Editing a nanobody against a DUF4258 protein

Target, a DUF4258 domain-containing protein from Alphaproteobacteria: MTLYWTGHARDRLLERNLIMSDVLHVLKRGFVYEEAEPSTRHGLFKYAMESPTPNSGARTVRVVVVPDVGTVGLKIVTVMWKDEPRN

Starting nanobody: QVQLQESGGGLVQAGGSLRLSCAASGSSVIIISMDWDRQAPGKQRELVATIYDNGVTDYADSVKGRFTISRDNAKNTVYLQMNSLKPEDTAVYYCNAIAQITRNILREYWGQGTQVTVSS

Predicted structure:
Amino acid sequence: MTLYWTGHARDRLLERNLIMSDVLHVLKRGFVYEEAEPSTRHGLFKYAMESPTPNSGARTVRVVVVPDVGTVGLKIVTVMWKDEPRN
Amino acid sequence: QVQLQESGGGLVQAGGSLRLSCAASGSSVIIISMDWDRQAPGKQRELVATIYDNGVTDYADSVKGRFTISRDNAKNTVYLQMNSLKPEDTAVYYCNAIAQITRNILREYWGQGTQVTVSS
């Protein structure tokens, strides 16, 4: 499997003082929530995965991903705290 | 490119111990995490233990307190010390690595597996 990572997602990670292993932890141990939203790509959907991570101080990290069956990969779209304001 | 080779599997009595090794070669890439996964016949693969590049470890609930993952950076080798083994630990154990290929691409690599059999 190949993981793809946007500049946006990298910036969001750095802003929160998280590292790449924190994202991997969410992908390895996190729960998938059915907040599926249509992706901008045909037939693809965004999913959220959430977990506390080793560097998160018990705070829950939320990672938004888009599976891509065409490339047999997973795109990491953004990283945030679960408890961030959402408007 | 990363190649992974597991070793240390075998037959052991319940209550016994084994130490698995996973040697990584082609280490010109940055390895972000290394895992041990296991799969018993007819069952889904289970993530057993993880060690990250910063030394942090994580374990499945089913093995906490019995198994220890560790790394020897000089040998590019990850170990799984398995103590207090139970028949339900019987499985093929796989080494997995996630490496940073480019700034924007991570890739997953698997070993071929090593059999662990725990007799009652």

The site has a helical face, including target M20, S21, L24, H25, K28 and R29, and an N-terminal stretch from M1 to W5, with R10 nearby. The binder's CDR1 and CDR2 cover the helical face, where its D35 and D58 form salt bridges with target K28 and R29. Its CDR3 pairs backbone to backbone with the N-terminal stretch.

Every structure and outcome here is computed, and no binding has been measured. Residues are numbered sequentially along each chain, not by an antibody scheme. Edits always refer to the binder, and each round is compared with the baseline, the best design so far.

Round 1. Is I98Y+E108Q a gain-of-affinity change? Result: Yes, predicted affinity improves. In CDR3, I98 rests on target L24 alone, whereas Y98 also reaches L3, and binder L106 now meets L24 too. Q108 keeps the glutamate's packing and backbone hydrogen bond with target M1. The larger ring plausibly fills out a hydrophobic patch, though removing the charge at 108 may also help. Both edits enter the baseline.

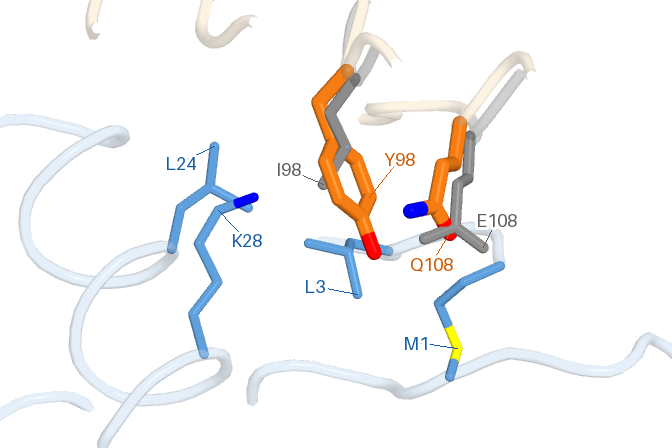
I98Y+E108Q beside target M1, L3, L24 and K28, with old side chains gray, new ones orange and target residues blue. Throughout, dashed lines are the polar contacts of just the one model drawn; the text counts only contacts that most of the models share.

Round 2. Does D35R+D58L+Y59W+Q100F compromise recognition of the target? Result: Yes, predicted recognition is severely compromised. No reliable bound arrangement emerges, so only the old contacts offer clues. D35R puts a positive charge where an acid paired with target K28, and D58L removes the acid paired with R29. Losing these salt bridges is a likely cause, although the bulkier rings at 59 and 100 could contribute.

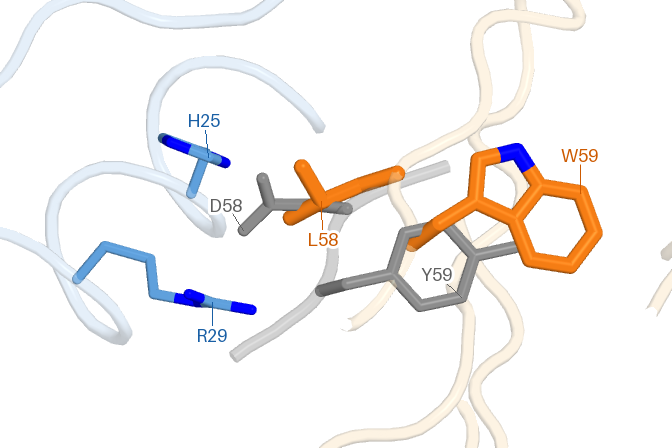
D58L+Y59W with target H25 and R29.

Round 3. In which direction does Q100W+Q108F push binding? Result: Sharply downward, by prediction. In the baseline, Q100 grazes target M20 and Q108 lies against M1. With large aromatics at both CDR3 positions, the binder cannot be placed with confidence. Crowding is possible, but there are no new contacts to show it.

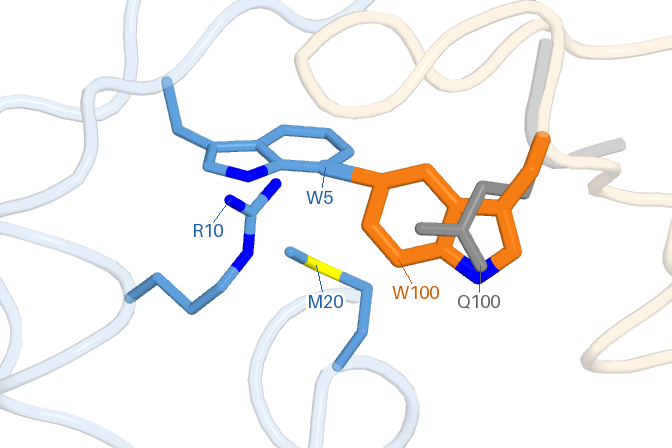
Q100W with target W5, R10 and M20.

Round 4. Is Y52R+N54S likely to make the binder stickier toward the target? Result: No, it is expected to be far less sticky. Y52 in CDR2 lies against target S21, H25 and P54 and hydrogen-bonds to H25. R52 keeps only S21 and brings its positive charge near K28, while S54 gives up the asparagine's faint contact with target I19 and N55. Losing the ring's fit probably matters, perhaps compounded by repulsion.

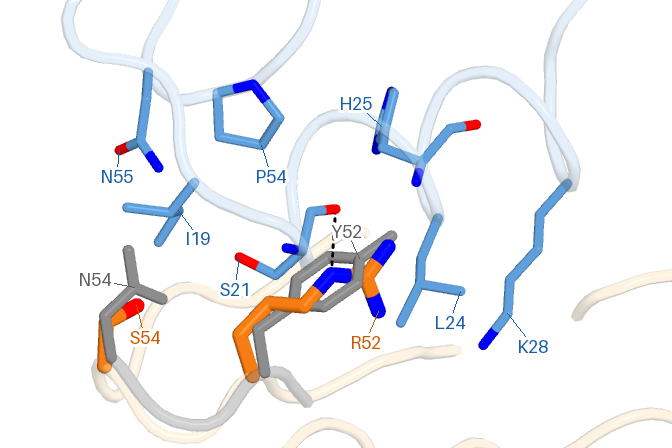
Y52R+N54S with target S21, H25, K28, P54 and N55.

Round 5. Does Y59V+R103W bring a gain of affinity? Result: No, predicted affinity is essentially unchanged. W103 removes a positive charge beside target R10 and packs against G7 and R10. However, V59 loses the backbone hydrogen bond to target R29, and binder N104 loses its bond to R10. Gains and losses may cancel, and the baseline stands.

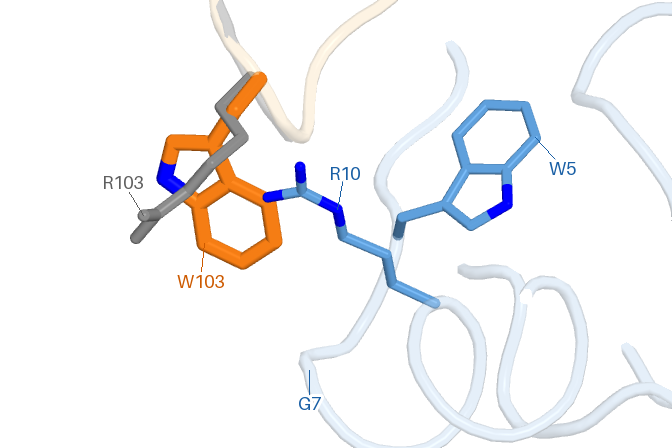
R103W with target W5, G7 and R10.

Round 6. Does S33Y+Y98F+I105L+Q108L compromise recognition? Result: Yes, modelled recognition suffers. Y33 in CDR1 spreads over target S21, L24, H25 and K28, which the serine hardly reached. F98 and L105 also widen their contacts, and L108 still holds target M1. Yet Y33 now hydrogen-bonds to target H25, while binder Y52 switches from H25 to D22. The new ring may be displacing a better-placed one, so added contact need not mean a better fit.

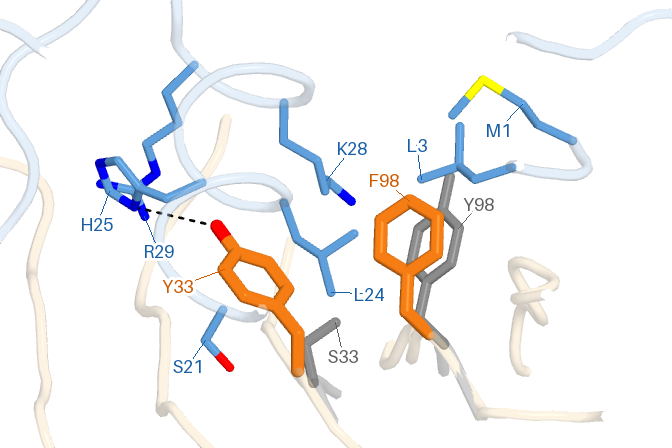
S33Y+Y98F with target L3, S21, L24, H25 and K28.

Round 7. Which way does T50D+Y52R+R103V+I105V push binding? Result: Downward, in the prediction. D50 gains a salt bridge with target K28 and R52 another with D22, while V103 and V105 stay on R10 and Y4. But neither position 52 nor binder D58 packs against target H25 any longer, and Y98 leaves L3. The new charge pairs apparently cannot make up for the lost packing.

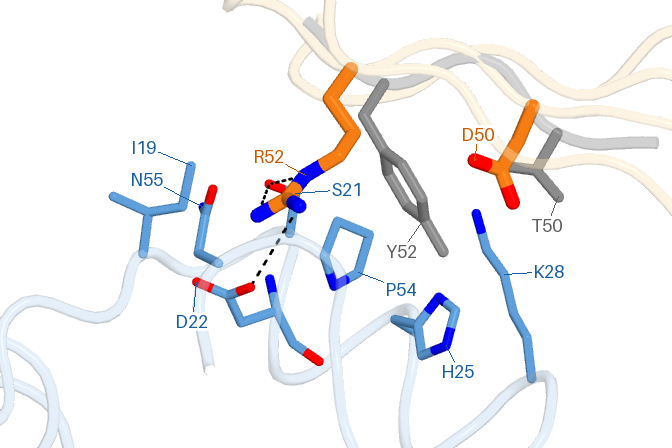
T50D+Y52R with target S21, D22, H25 and K28.

Round 8. Is Q100Y+R103H likely to make the binder stickier? Result: No, predicted stickiness is about the same. Y100 settles against target W5, while H103 withdraws from R10 and only brushes W5. Binder N104 trades its hydrogen bond to R10 for one to the W5 backbone. An aromatic can evidently fit at 100, at least alongside H103, but neither edit is kept.

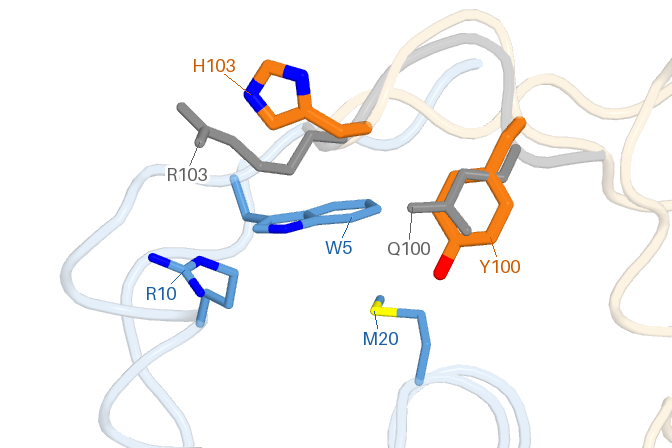
Q100Y+R103H with target W5, R10 and M20.

Round 9. Is I32N+Y52Q+Y98F+I105T a gain-of-affinity combination? Result: No, computed affinity falls steeply. N32 replaces packing on target S21 and L24 with a backbone hydrogen bond to S21. Q52 leaves target H25 and P54 and bonds to N55. F98 and T105 retain their earlier partners. The likeliest cost is that smaller or more polar side chains uncover the helical face.

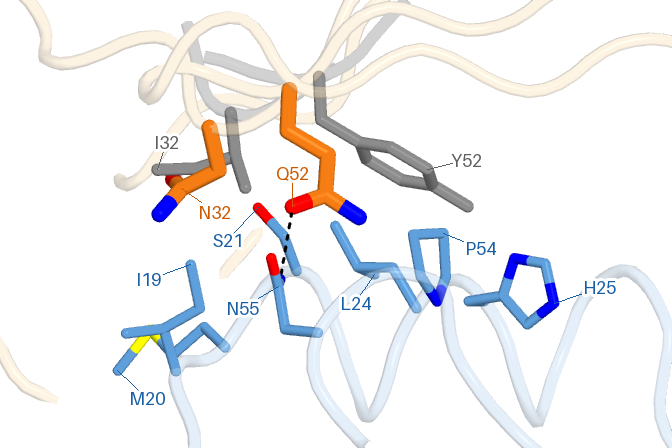
I32N+Y52Q with target S21, L24, H25, P54 and N55.

Round 10. Does V56Y+R107T compromise recognition? Result: No, predicted recognition is about the same. Y56 sits on target P54 as the valine did, and T107, like the arginine, only skims M1 and T2. Neither side chain finds a new partner, which fits the flat outcome. The baseline stays.

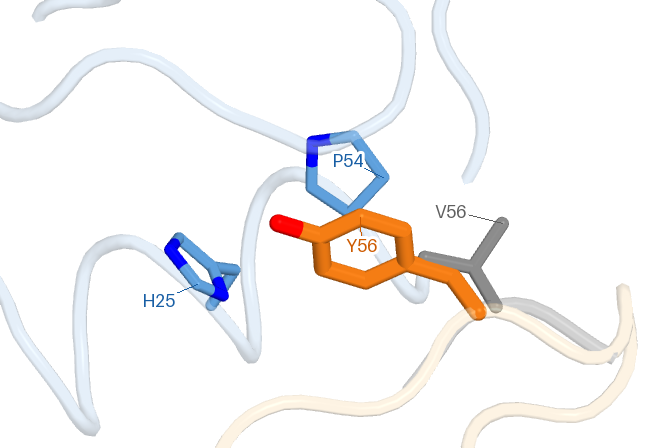
V56Y with target H25 and P54.

Round 11. In which direction does N104L+Q108H push binding? Result: Predicted binding moves downward. Both positions keep their backbone pairing with the target. L104 packs against target W5 and R10 but cannot make the asparagine's hydrogen bond to R10, and H108 loses the packing on M1. Either loss could be responsible, suggesting that side chains matter even where the backbone pairs.

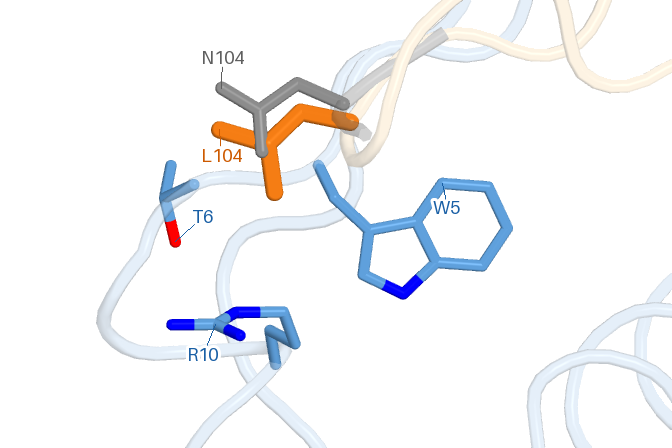
N104L with target W5, T6 and R10.

Round 12. Is S33A+D58T likely to make the binder stickier? Result: No, it is predicted to be less sticky. Position 33 is marginal both before and after. D58, by contrast, packs on target H25 and pairs with R29, and neutral T58 scarcely reaches either. The missing salt bridge and packing are the most plausible explanation.

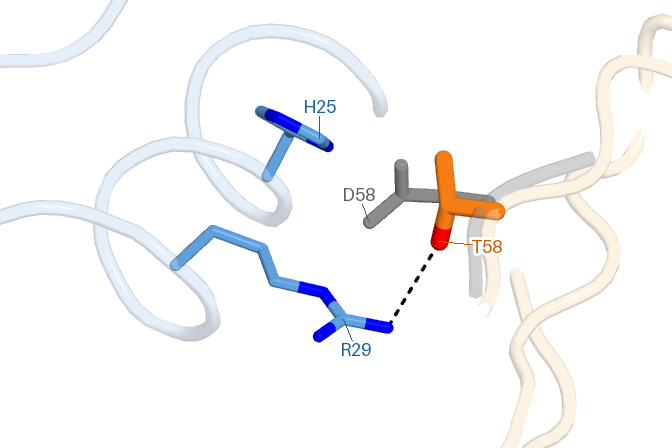
D58T with target H25 and R29.

Round 13. Does D53N+Y98N raise affinity? Result: No, it greatly reduces predicted affinity. D53 has only a glancing contact with target I19 and S21, which N53 loses. Small, polar N98 abandons target L3 and hardly meets L24, and binder Q108 stops packing on M1. Emptying that hydrophobic patch probably does most of the harm, though the lost charge at 53 is not tested separately.

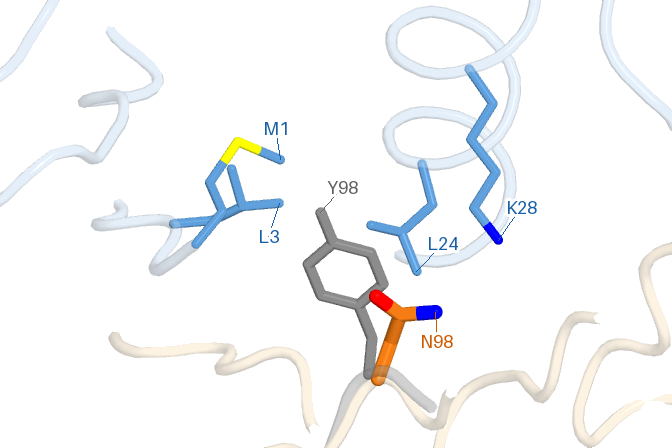
Y98N with target M1, L3, L24 and K28.

Round 14. Does V29S+V56S+T102S+R107E compromise recognition? Result: No, predicted recognition improves. E107 packs against target T2 and hydrogen-bonds to it, where the arginine was barely in contact. Binder Q108 adds a bond to the target M1 backbone, and binder N54 and Q100 settle onto I19 and M20. S56 keeps target P54, while positions 29 and 102 remain off the interface. A firmer hold on the N-terminal strand is a reasonable explanation, but no single edit can be credited. All four join the baseline.

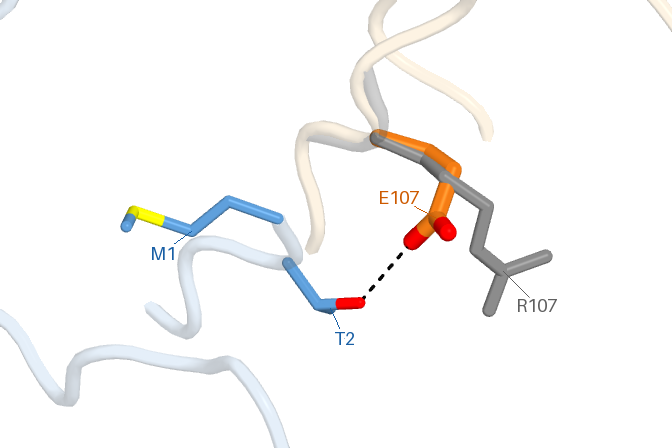
R107E with target M1 and T2.

Round 15. Where does Y52H+N54R+N104R+I105M push binding? Result: Downward, as modelled. H52 keeps target S21 but loses H25 and K28, and R54 drops the hydrogen bond to target N55. R104 gains contacts with target Y4 and W5 but no longer bonds to R10, while M105 stays on Y4. The losses in CDR2 seem to outweigh whatever CDR3 gains.

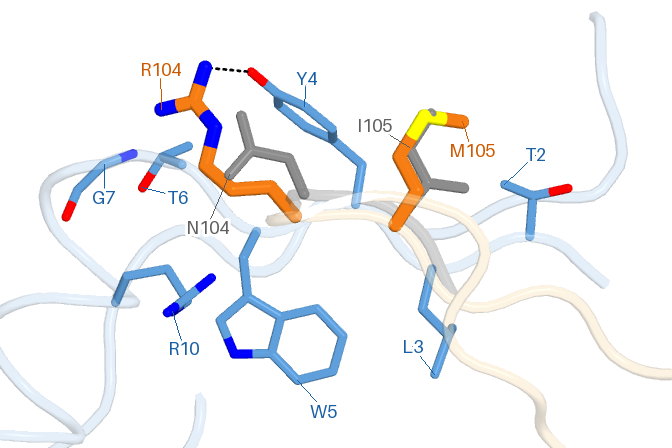
N104R+I105M with target Y4, W5 and R10.

Round 16. Is Y52F+D53N+D58E+Y98I likely to make the binder stickier? Result: No, it is expected to be much less sticky. No dependable complex is predicted. The edits look mild, but together they remove the hydroxyl from the ring at target H25, neutralize position 53, lengthen the acid facing R29 and shrink the side chain over L3 and L24. Their costs may accumulate.

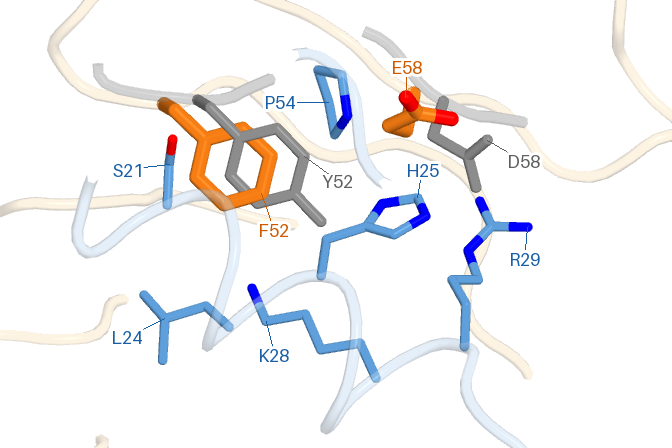
Y52F+D58E with target S21, H25, K28 and R29.

Round 17. Is S28D+N54G a gain-of-affinity change? Result: No, predicted affinity barely moves. Binder position 28 stays clear of the target. G54 gives up the packing on target I19 and the hydrogen bond to N55, suggesting that these contacts are dispensable. The baseline is retained.

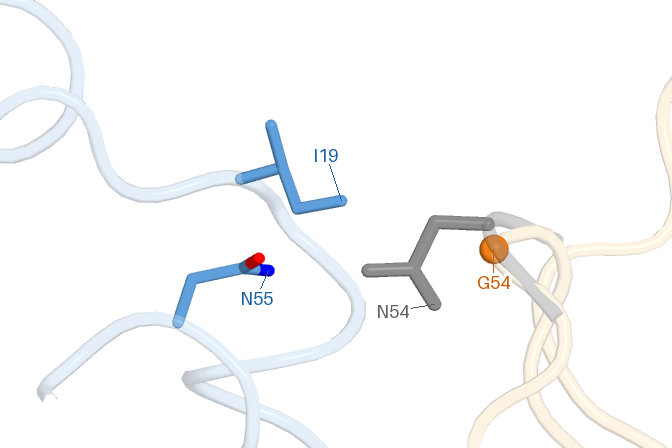
N54G with target I19 and N55.

Round 18. Does T50V+Y52F compromise recognition? Result: Yes, predicted recognition weakens. V50 packs on target K28 as the threonine did, although framework L47 loses that contact. F52 still covers target S21 and H25 but shifts from K28 to L24 and cannot hydrogen-bond to H25. The tyrosine hydroxyl probably matters, though T50V removes a hydroxyl too.

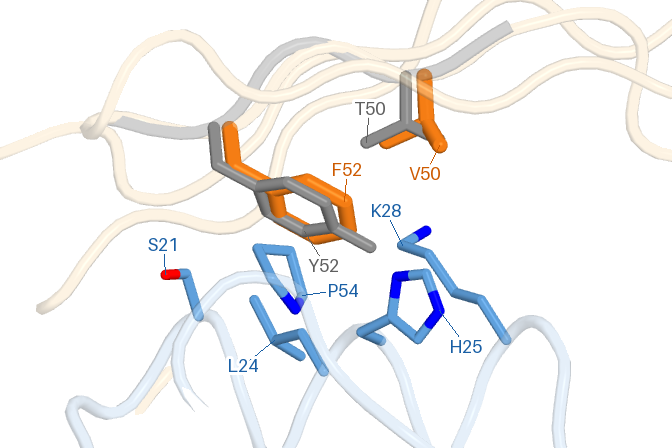
T50V+Y52F with target S21, L24, H25 and K28.

The best design comes from round 14 and carries V29S+V56S+I98Y+T102S+R107E+E108Q. Its predicted binding is far better than that of the start, with moderate confidence in the interface.

Final nanobody: QVQLQESGGGLVQAGGSLRLSCAASGSSSIIISMDWDRQAPGKQRELVATIYDNGSTDYADSVKGRFTISRDNAKNTVYLQMNSLKPEDTAVYYCNAYAQISRNILEQYWGQGTQVTVSS

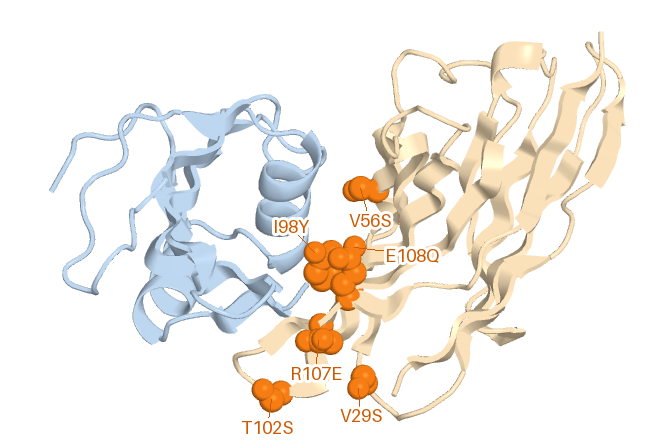
The final complex, with the target pale blue, the binder pale orange and side chains that differ from the start as orange spheres.

What does this target want from a binder? Since edits always come in groups, each preference is an inference. On the helical face, the predictions favor tyrosine at binder position 52, packing on and hydrogen-bonding to target H25, and aspartates at 35 and 58 opposite K28 and R29. They also favor nonpolar cover for target L3, M20 and L24, supplied by binder I32, Y98 and L106.

Along the N-terminal strand, they favor backbone pairing through binder positions 104, 106 and 108, with asparagine at 104 bonding to target R10, glutamate at 107 meeting T2 and glutamine at 108 against M1. Binder positions 54, 56 and 103 appear more forgiving. The changes to avoid are replacing Y52, removing the paired acids, putting small polar residues at 32 or 98, and adding bulk at 33 or at 100 and 108 together.